Engineer: The target is an HTH LytTR-type domain-containing protein from Clostridia, and the binder is a 79-residue minibinder.

Target sequence: MKLIVNQDLQIPETEITIRCACMDSRLERLINQIRQYAFSLTGYQEDKEYQLPLDQIFFMDTVDGKTFLYLEKEVYTCRDTLTSLEERLSRTSFTRISKSCLVNTSFLKSVRPLYNHRLEAILQNGEKLIITRNYIEPLKEKLKGANL

Starting design: NNERAKSNLKARMYRIIRRVKELAGMIKDPDLRRSIEAKLKEFTSLANRDGADAAEFEKILMELMELLAFAERQIEREQ

The predicted pose of the binder on its target:
Amino acid sequence: MKLIVNQDLQIPETEITIRCACMDSRLERLINQIRQYAFSLTGYQEDKEYQLPLDQIFFMDTVDGKTFLYLEKEVYTCRDTLTSLEERLSRTSFTRISKSCLVNTSFLKSVRPLYNHRLEAILQNGEKLIITRNYIEPLKEKLKGANL
Amino acid sequence: NNERAKSNLKARMYRIIRRVKELAGMIKDPDLRRSIEAKLKEFTSLANRDGADAAEFEKILMELMELLAFAERQIEREQ
């Protein structure tokens, strides 16, 4: 793999160009991570607004109609629905793992089976999340070529 | 700071609440499932109260951790 970096003070915004003969799953995962770096979400904590880099968010869930964004150690509320977030983040490392949870697969440490057609995801910060039956195959597709 | 410490306690409570809710949905015994869900609803209500101090949150967190351990043991028994 060859990396070329050109600085040009006249360009109006940073460009990332990927030239490849074949789009494989490892390259797709790199592209998804690049998209996460470029995005942020608005989160709220104690009536204060924060811009949260997407690549710092470990997972998101919905509890009693409220959406929460989980960073390594901190949590924020979010005014978007989980469905809206899933759609907006479809070309990132985020994927749905249950009716109530989106996970950032960039932070996935390991997965183990549970009974009743479920898996348990363990994240890099030690967080444990349940992957329900209908979301196992989509998660496997997202993880193609990952070193897990 | 005290605001971040309180926010971190809330974060831990919400994560435990979500995990207990998920485990309760896997419990086969309907009476135990309903008992866990009722306690979870009570603790969720307390966790959402404005004006609670850190000591109150720590007490709620301890109760939630005990409920989580109970739910995990029940899942293991039912396997």

How does the binder sit?

Analyst: Every structure and binding effect here is a prediction, and nothing is measured. Helix 1 lies across the target's strands. Its Ala11, Tyr14 and Arg15 meet a patch formed by target Phe59, Phe68, Tyr70 and Val75. Binder Arg4, Arg15, Arg18 and Arg19 pair with target Glu74, Glu127, Asp61 and Glu120, respectively. Further along, binder Glu22 rests on target Ile130, while binder Met26, Lys28, Ile75 and Gln79 gather around target Tyr115.

Engineer: Round 1 is p.Ala11Asp, in helix 1. What happens?

Analyst: Predicted binding is reduced. Binder Ala11 rests against target Val75, and with aspartate the binder has no reliable placement. A likely reason is the cost of stripping water from a carboxylate beside a hydrophobic side chain. The starting sequence remains the working design.

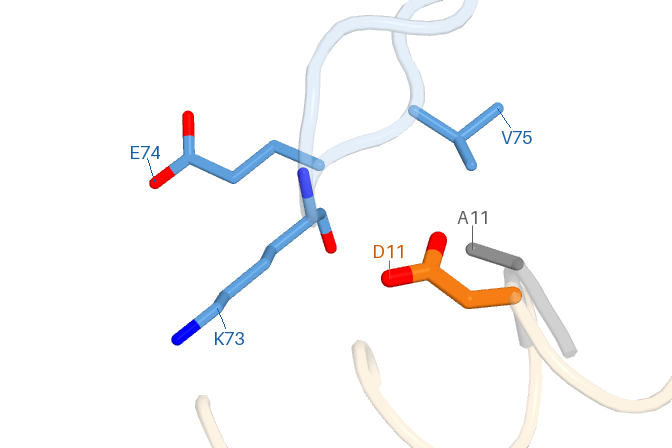
The p.Ala11Asp site, with the old side chain gray, the new one orange, and target Lys73, Glu74 and Val75 blue. These views use one predicted model apiece and draw its polar contacts as dashes; the text goes by what most predictions agree on, which may be fewer bonds.

Engineer: What about p.Met26Arg, further along that helix?

Analyst: It is expected to reduce affinity. Binder Met26 lies against target Tyr115 and Arg118, and its backbone hydrogen-bonds to that tyrosine. The variant gives no dependable complex, perhaps because it brings a positive charge close to the target's arginine. Methionine stays.

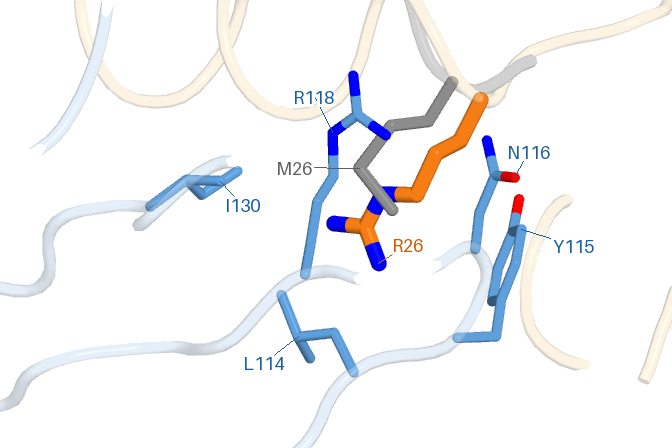
The p.Met26Arg variant laid onto the earlier pose, near target Leu114, Tyr115, Arg118 and Ile130.

Engineer: And p.Ser7Ala, early in helix 1?

Analyst: Predicted binding is essentially unchanged. Binder Ser7 hydrogen-bonds to target Gln45, which alanine only grazes. That bond seems to contribute little, as is common where water can substitute for a polar partner. The working design keeps serine.

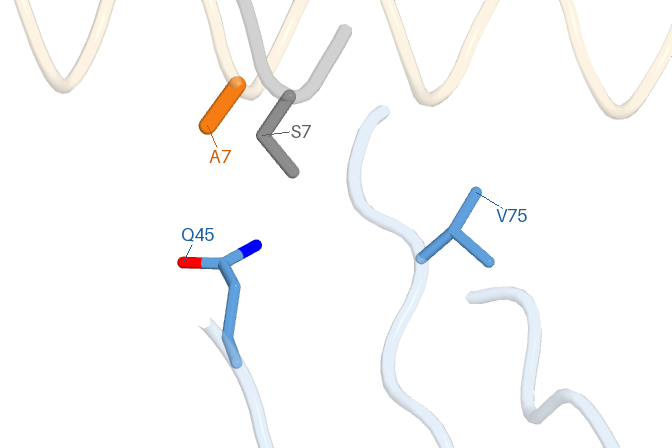
The p.Ser7Ala site with target Gln45 and Val75.

Engineer: Round 4 is p.Arg18Phe, in the middle of helix 1.

Analyst: The mutation is expected to reduce affinity, and it is dropped. Binder Arg18 forms a salt bridge with target Asp61. Phenylalanine offers that carboxylate neither a positive charge nor a hydrogen-bond donor, which may be why no convincing bound arrangement emerges.

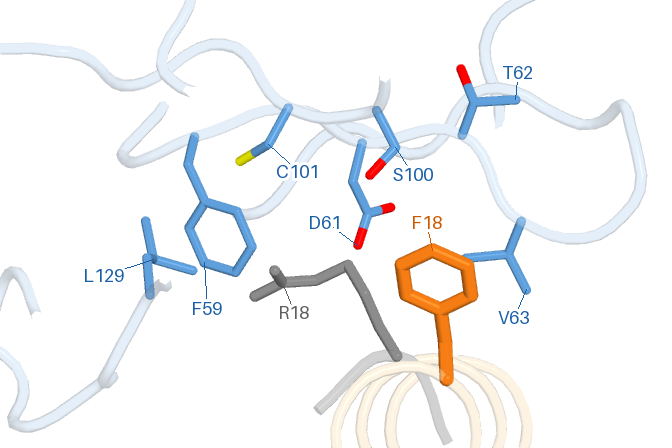
The p.Arg18Phe site among target Phe59, Asp61, Val63 and Leu129.

Engineer: How does p.Thr44Leu, in helix 2, fare?

Analyst: Predicted binding is improved, and the mutation enters the working design. Threonine only brushes target Asp64, whereas leucine settles against both Val63 and Asp64, plausibly burying more nonpolar surface.

The binder also shifts. Its Lys10 gains a salt bridge to target Glu46, its Tyr14 reaches target Val75, and its Arg15 hydrogen-bonds to the backbone of target Leu71. In exchange, Arg15 loses its packing against target Phe59 and Glu127, and binder Arg18 loses its bridge to target Asp61. The benefit may therefore reflect the whole rearrangement.

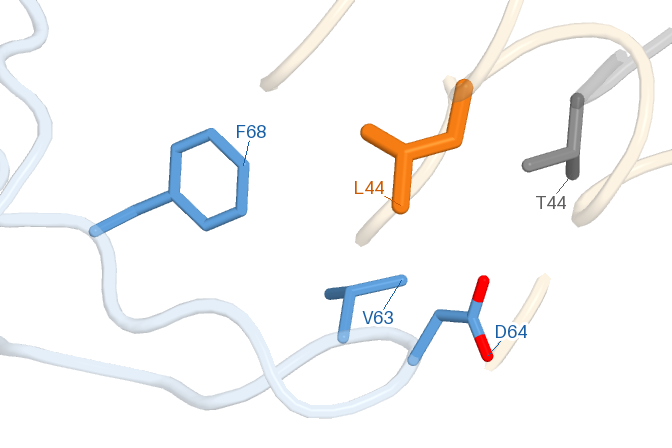
The p.Thr44Leu site with target Val63, Asp64 and Phe68.

Engineer: Round 6 is p.Arg15Glu, a charge reversal in helix 1.

Analyst: Predicted binding is sharply reduced. In the working design, binder Arg15 lies along target Tyr70, Lys73 and Val75, hydrogen-bonds to the target backbone from Leu71 to Lys73, and pairs with target Glu127. The variant cannot be placed with confidence. Glutamate probably repels Glu127, and it cannot donate hydrogen bonds to backbone carbonyls. It is not kept.

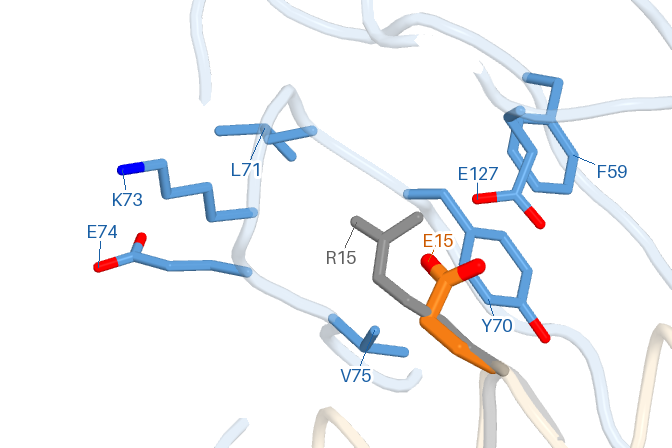
The p.Arg15Glu variant overlaid on the earlier pose, with target Phe59, Tyr70, Lys73, Val75 and Glu127.

Engineer: What does p.Lys10Pro do in the same helix?

Analyst: It is expected to reduce affinity greatly, so lysine stays. The salt bridge from binder Lys10 to target Glu46 is removed, and no trustworthy pose remains. Proline also lacks the backbone amide hydrogen that a helix relies on, so it may distort the main binding element. This round cannot separate the two effects.

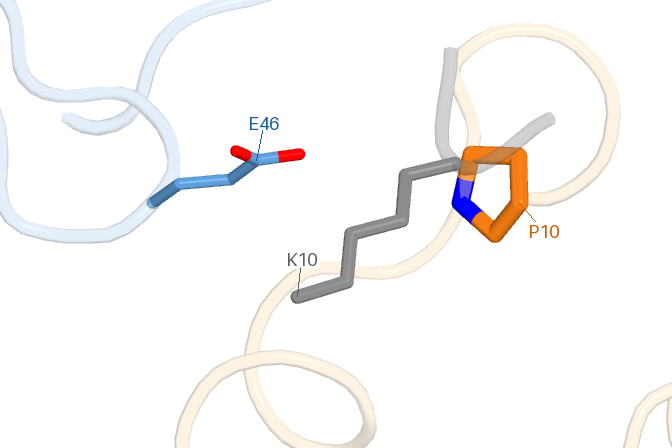
The p.Lys10Pro site beside target Glu46.

Engineer: And p.Glu22Trp, also in helix 1?

Analyst: Predicted binding is much reduced, and the mutation is set aside. Binder Glu22 fits against target Leu129 and Ile130 and hydrogen-bonds to the latter's backbone. With tryptophan the binding mode is uncertain. A bulky indole may simply not fit so close to the target's strand.

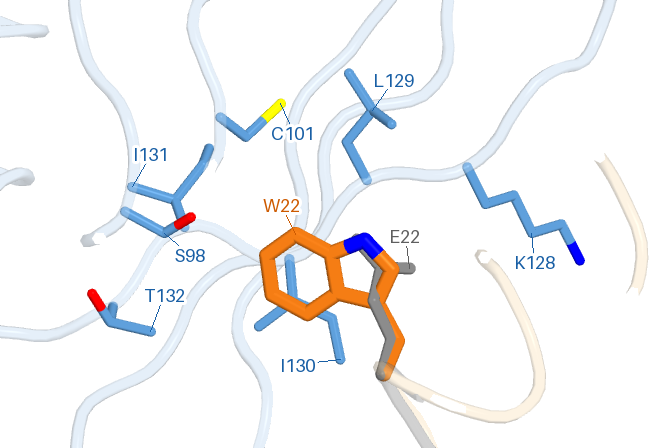
The p.Glu22Trp variant laid onto the earlier pose, by target Lys128, Leu129 and Ile130.

Engineer: Round 9 is p.Met26Trp.

Analyst: This is expected to reduce affinity substantially. Binder Met26 now sits against target Tyr115 and Ile130, and the variant finds no reliable docking arrangement. Hydrophobicity alone seems insufficient: a flexible methionine can probably adapt to a space that a rigid double ring cannot. The working design stands.

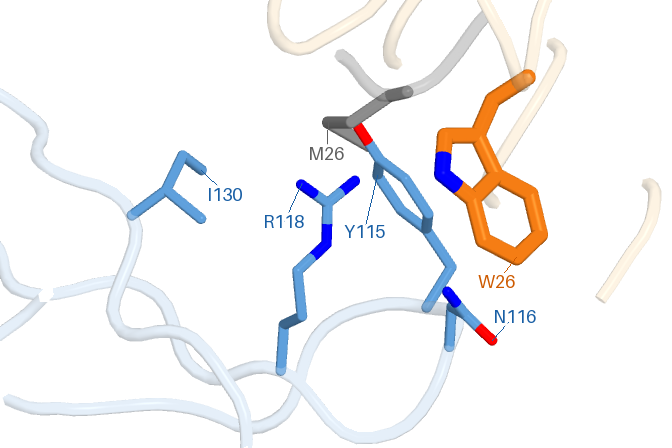
The p.Met26Trp site with target Tyr115, Asn116, Arg118 and Ile130.

Engineer: What comes of p.Arg15Phe?

Analyst: It is expected to enhance affinity, and it is carried forward. Binder Phe15 gives up arginine's hydrogen bonds and salt bridge, but keeps its packing against target Tyr70, Lys73 and Val75 and extends it to Phe59 and Glu127. Elsewhere, binder Arg19 comes to rest on target Lys128, while binder Ala11 eases away from target Val75. The inference is that this largely aromatic and hydrophobic patch suits a neutral ring better than either charge tried.

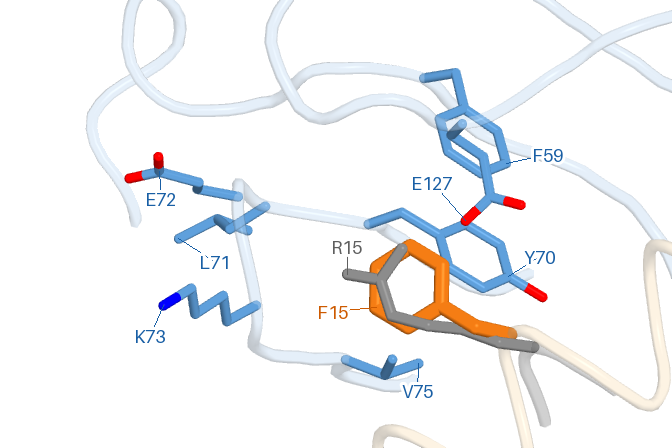
The p.Arg15Phe site among target Phe59, Tyr70, Lys73, Val75 and Glu127.

Engineer: Round 11 is p.Gln79Asn, at the binder's C-terminus.

Analyst: Predicted binding is improved, so asparagine joins the working design. The side chain keeps its amide and loses one methylene. Both versions lean on target Tyr115, and the contacts do not explain the gain.

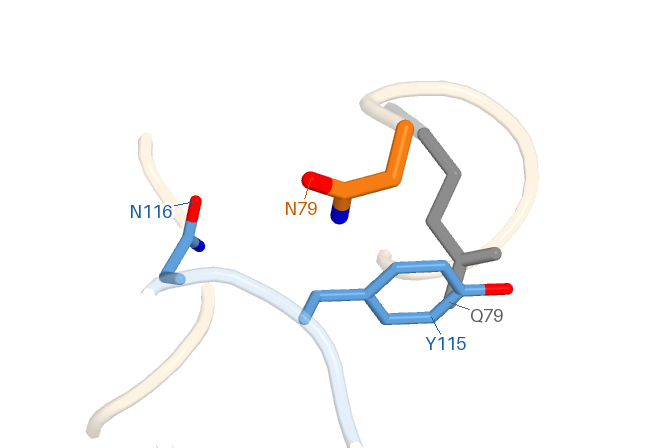
The p.Gln79Asn site with target Tyr115 and Asn116.

Engineer: How about p.Met26Asp?

Analyst: Predicted binding is strongly reduced. At this stage binder Met26 nestles among target Leu114, Tyr115, Arg118 and Ile130. Aspartate still touches Tyr115, hydrogen-bonds to it and forms a salt bridge with Arg118, while binder Ala11 gains contact with target Glu74 and Val75. However, the packing against target Leu114 and Ile130 disappears. The new polar bonds apparently cannot repay the lost hydrophobic contact and the cost of desolvating a charge. Methionine is retained.

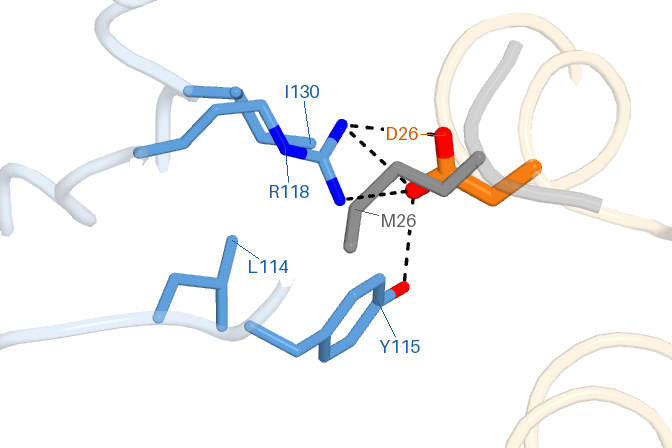
The p.Met26Asp site with target Leu114, Tyr115, Arg118 and Ile130.

Engineer: Round 13 is p.Glu22Asp.

Analyst: This mutation is expected to enhance affinity and becomes part of the working design. Binder Asp22 still rests on target Ile130, but loses the backbone hydrogen bond and the contact with target Leu129, and it sits near the like charge of target Asp61.

The compensation seems to come from its neighbours. Binder Arg18 regains its salt bridge to Asp61, and binder Lys21 both pairs with Asp61 and hydrogen-bonds to the backbone of target Thr62. A shorter side chain may let them approach, which would also fit the poor prediction for tryptophan here.

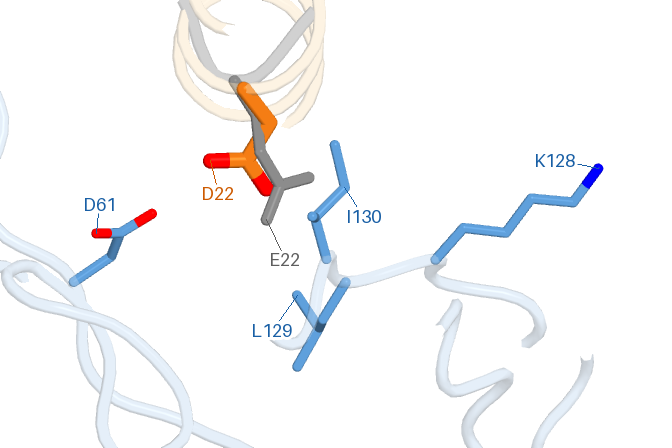
The p.Glu22Asp site with target Asp61, Lys128, Leu129 and Ile130.

Engineer: What does p.Ala11Asp do in this working design?

Analyst: Here predicted binding is greatly reduced. Binder Ala11 only skims target Lys73, Glu74 and Val75, yet aspartate again leaves the complex poorly defined. A lightly touching residue may still have little room for a larger, charged replacement, especially near a valine and a glutamate. Alanine stays.

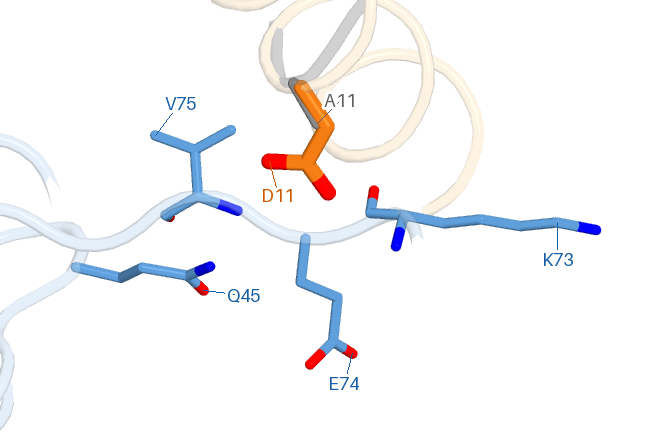
The p.Ala11Asp variant overlaid on the earlier pose, near target Gln45, Lys73, Glu74 and Val75.

Engineer: And p.Arg18Phe on this background?

Analyst: It is expected to reduce affinity severely and is discarded. Binder Arg18 now lies against target Phe59 and Tyr70, bridges target Asp61 and Glu127, and hydrogen-bonds to the backbone of target Lys128. Phenylalanine yields no credible pose, probably because a ring cannot replace that polar network. The same substitution thus has opposite predicted effects at binder positions 15 and 18, about one helical turn apart.

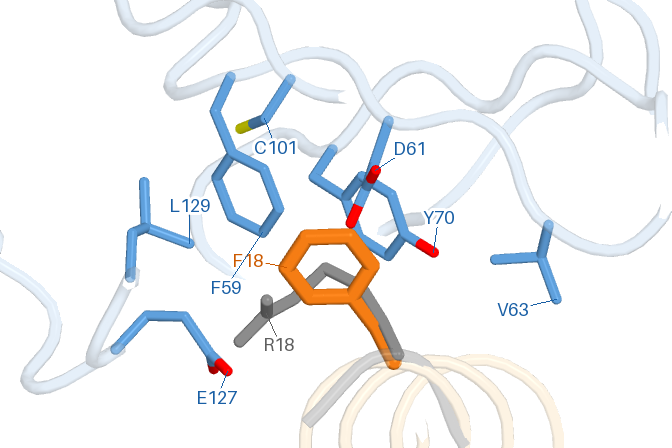
The p.Arg18Phe variant laid onto the earlier pose, with target Phe59, Asp61, Tyr70 and Glu127.

Engineer: Round 16 is p.Ser7Gln.

Analyst: Expected affinity stays about the same, and serine remains. Binder Ser7 now makes only glancing contact with target Gln45, and the longer glutamine does no more. Together with the alanine result, this suggests a tolerant position at the rim of the interface.

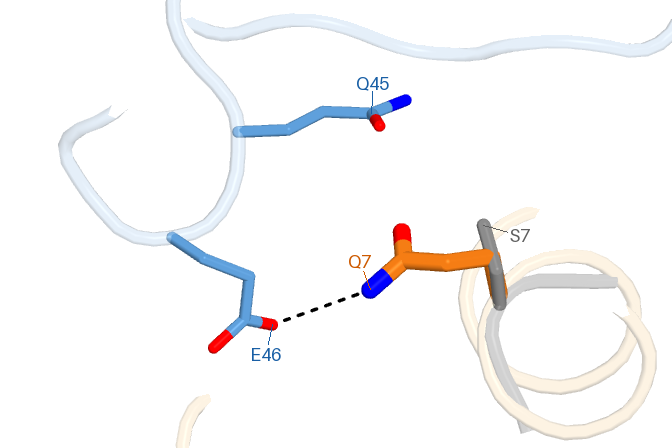
The p.Ser7Gln site with target Gln45 and Glu46.

Engineer: What about p.Phe15Arg, which restores the starting residue?

Analyst: Predicted binding is reduced, so phenylalanine is kept. Binder Arg15 contacts target Phe59 and Tyr70, pairs with target Asp61 and Glu127, and hydrogen-bonds to the backbone of target Lys128, but lacks the ring's contacts with target Lys73 and Val75.

The pose moves too. Binder Arg4, Ala11 and Tyr14 gain contacts with target Glu46, Val75 and Val63, respectively. Meanwhile, binder Lys10 loses its bridge to Glu46, Tyr14 leaves Val75, and binder Arg18 leaves Phe59. This supports the inference that the ring fits the patch better, even though arginine makes more polar bonds.

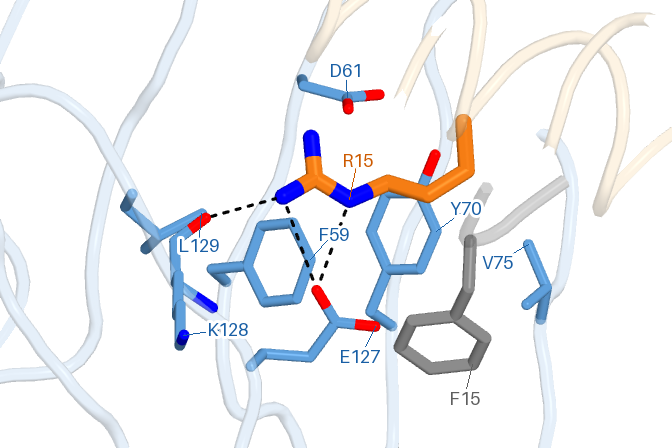
The p.Phe15Arg site among target Phe59, Asp61, Tyr70, Val75 and Glu127.

Engineer: Which design comes out best overall?

Analyst: The one carrying p.Arg15Phe/p.Glu22Asp/p.Thr44Leu/p.Gln79Asn. Its predicted binding is greatly improved over the start, and its interface is modelled with confidence.

Final design: NNERAKSNLKARMYFIIRRVKDLAGMIKDPDLRRSIEAKLKEFLSLANRDGADAAEFEKILMELMELLAFAERQIEREN

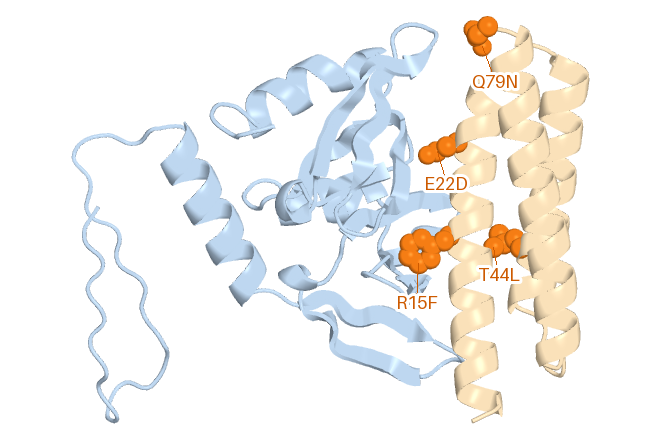
The whole final complex, with the target pale blue, the binder pale orange, and side chains that differ from the start as orange spheres.

Engineer: So what does this target want from a binder?

Analyst: The predictions favor an unbroken helix across the target's strands, with aromatic residues at binder positions 14 and 15 covering target Phe59, Phe68, Tyr70 and Val75. Beside them, they favor arginine at 18 to engage target Asp61 and Glu127, a short aspartate at 22, and a flexible, hydrophobic methionine at 26 among target Leu114, Tyr115, Arg118 and Ile130. Beyond that helix, they prefer leucine at 44 against target Val63 and, for unclear reasons, asparagine at 79.

Binder Lys10, Arg19, Lys21 and Lys41 add modelled salt bridges to target Glu46, Glu120, Asp61 and Asp64, respectively, though no round isolates their worth. Binder position 7 accepts serine, alanine or glutamine about equally.

On the binder, the predictions argue against proline at 10, aspartate at 11, a charge at 15 (especially a negative one), phenylalanine at 18, tryptophan at 22 or 26, and either charge at 26.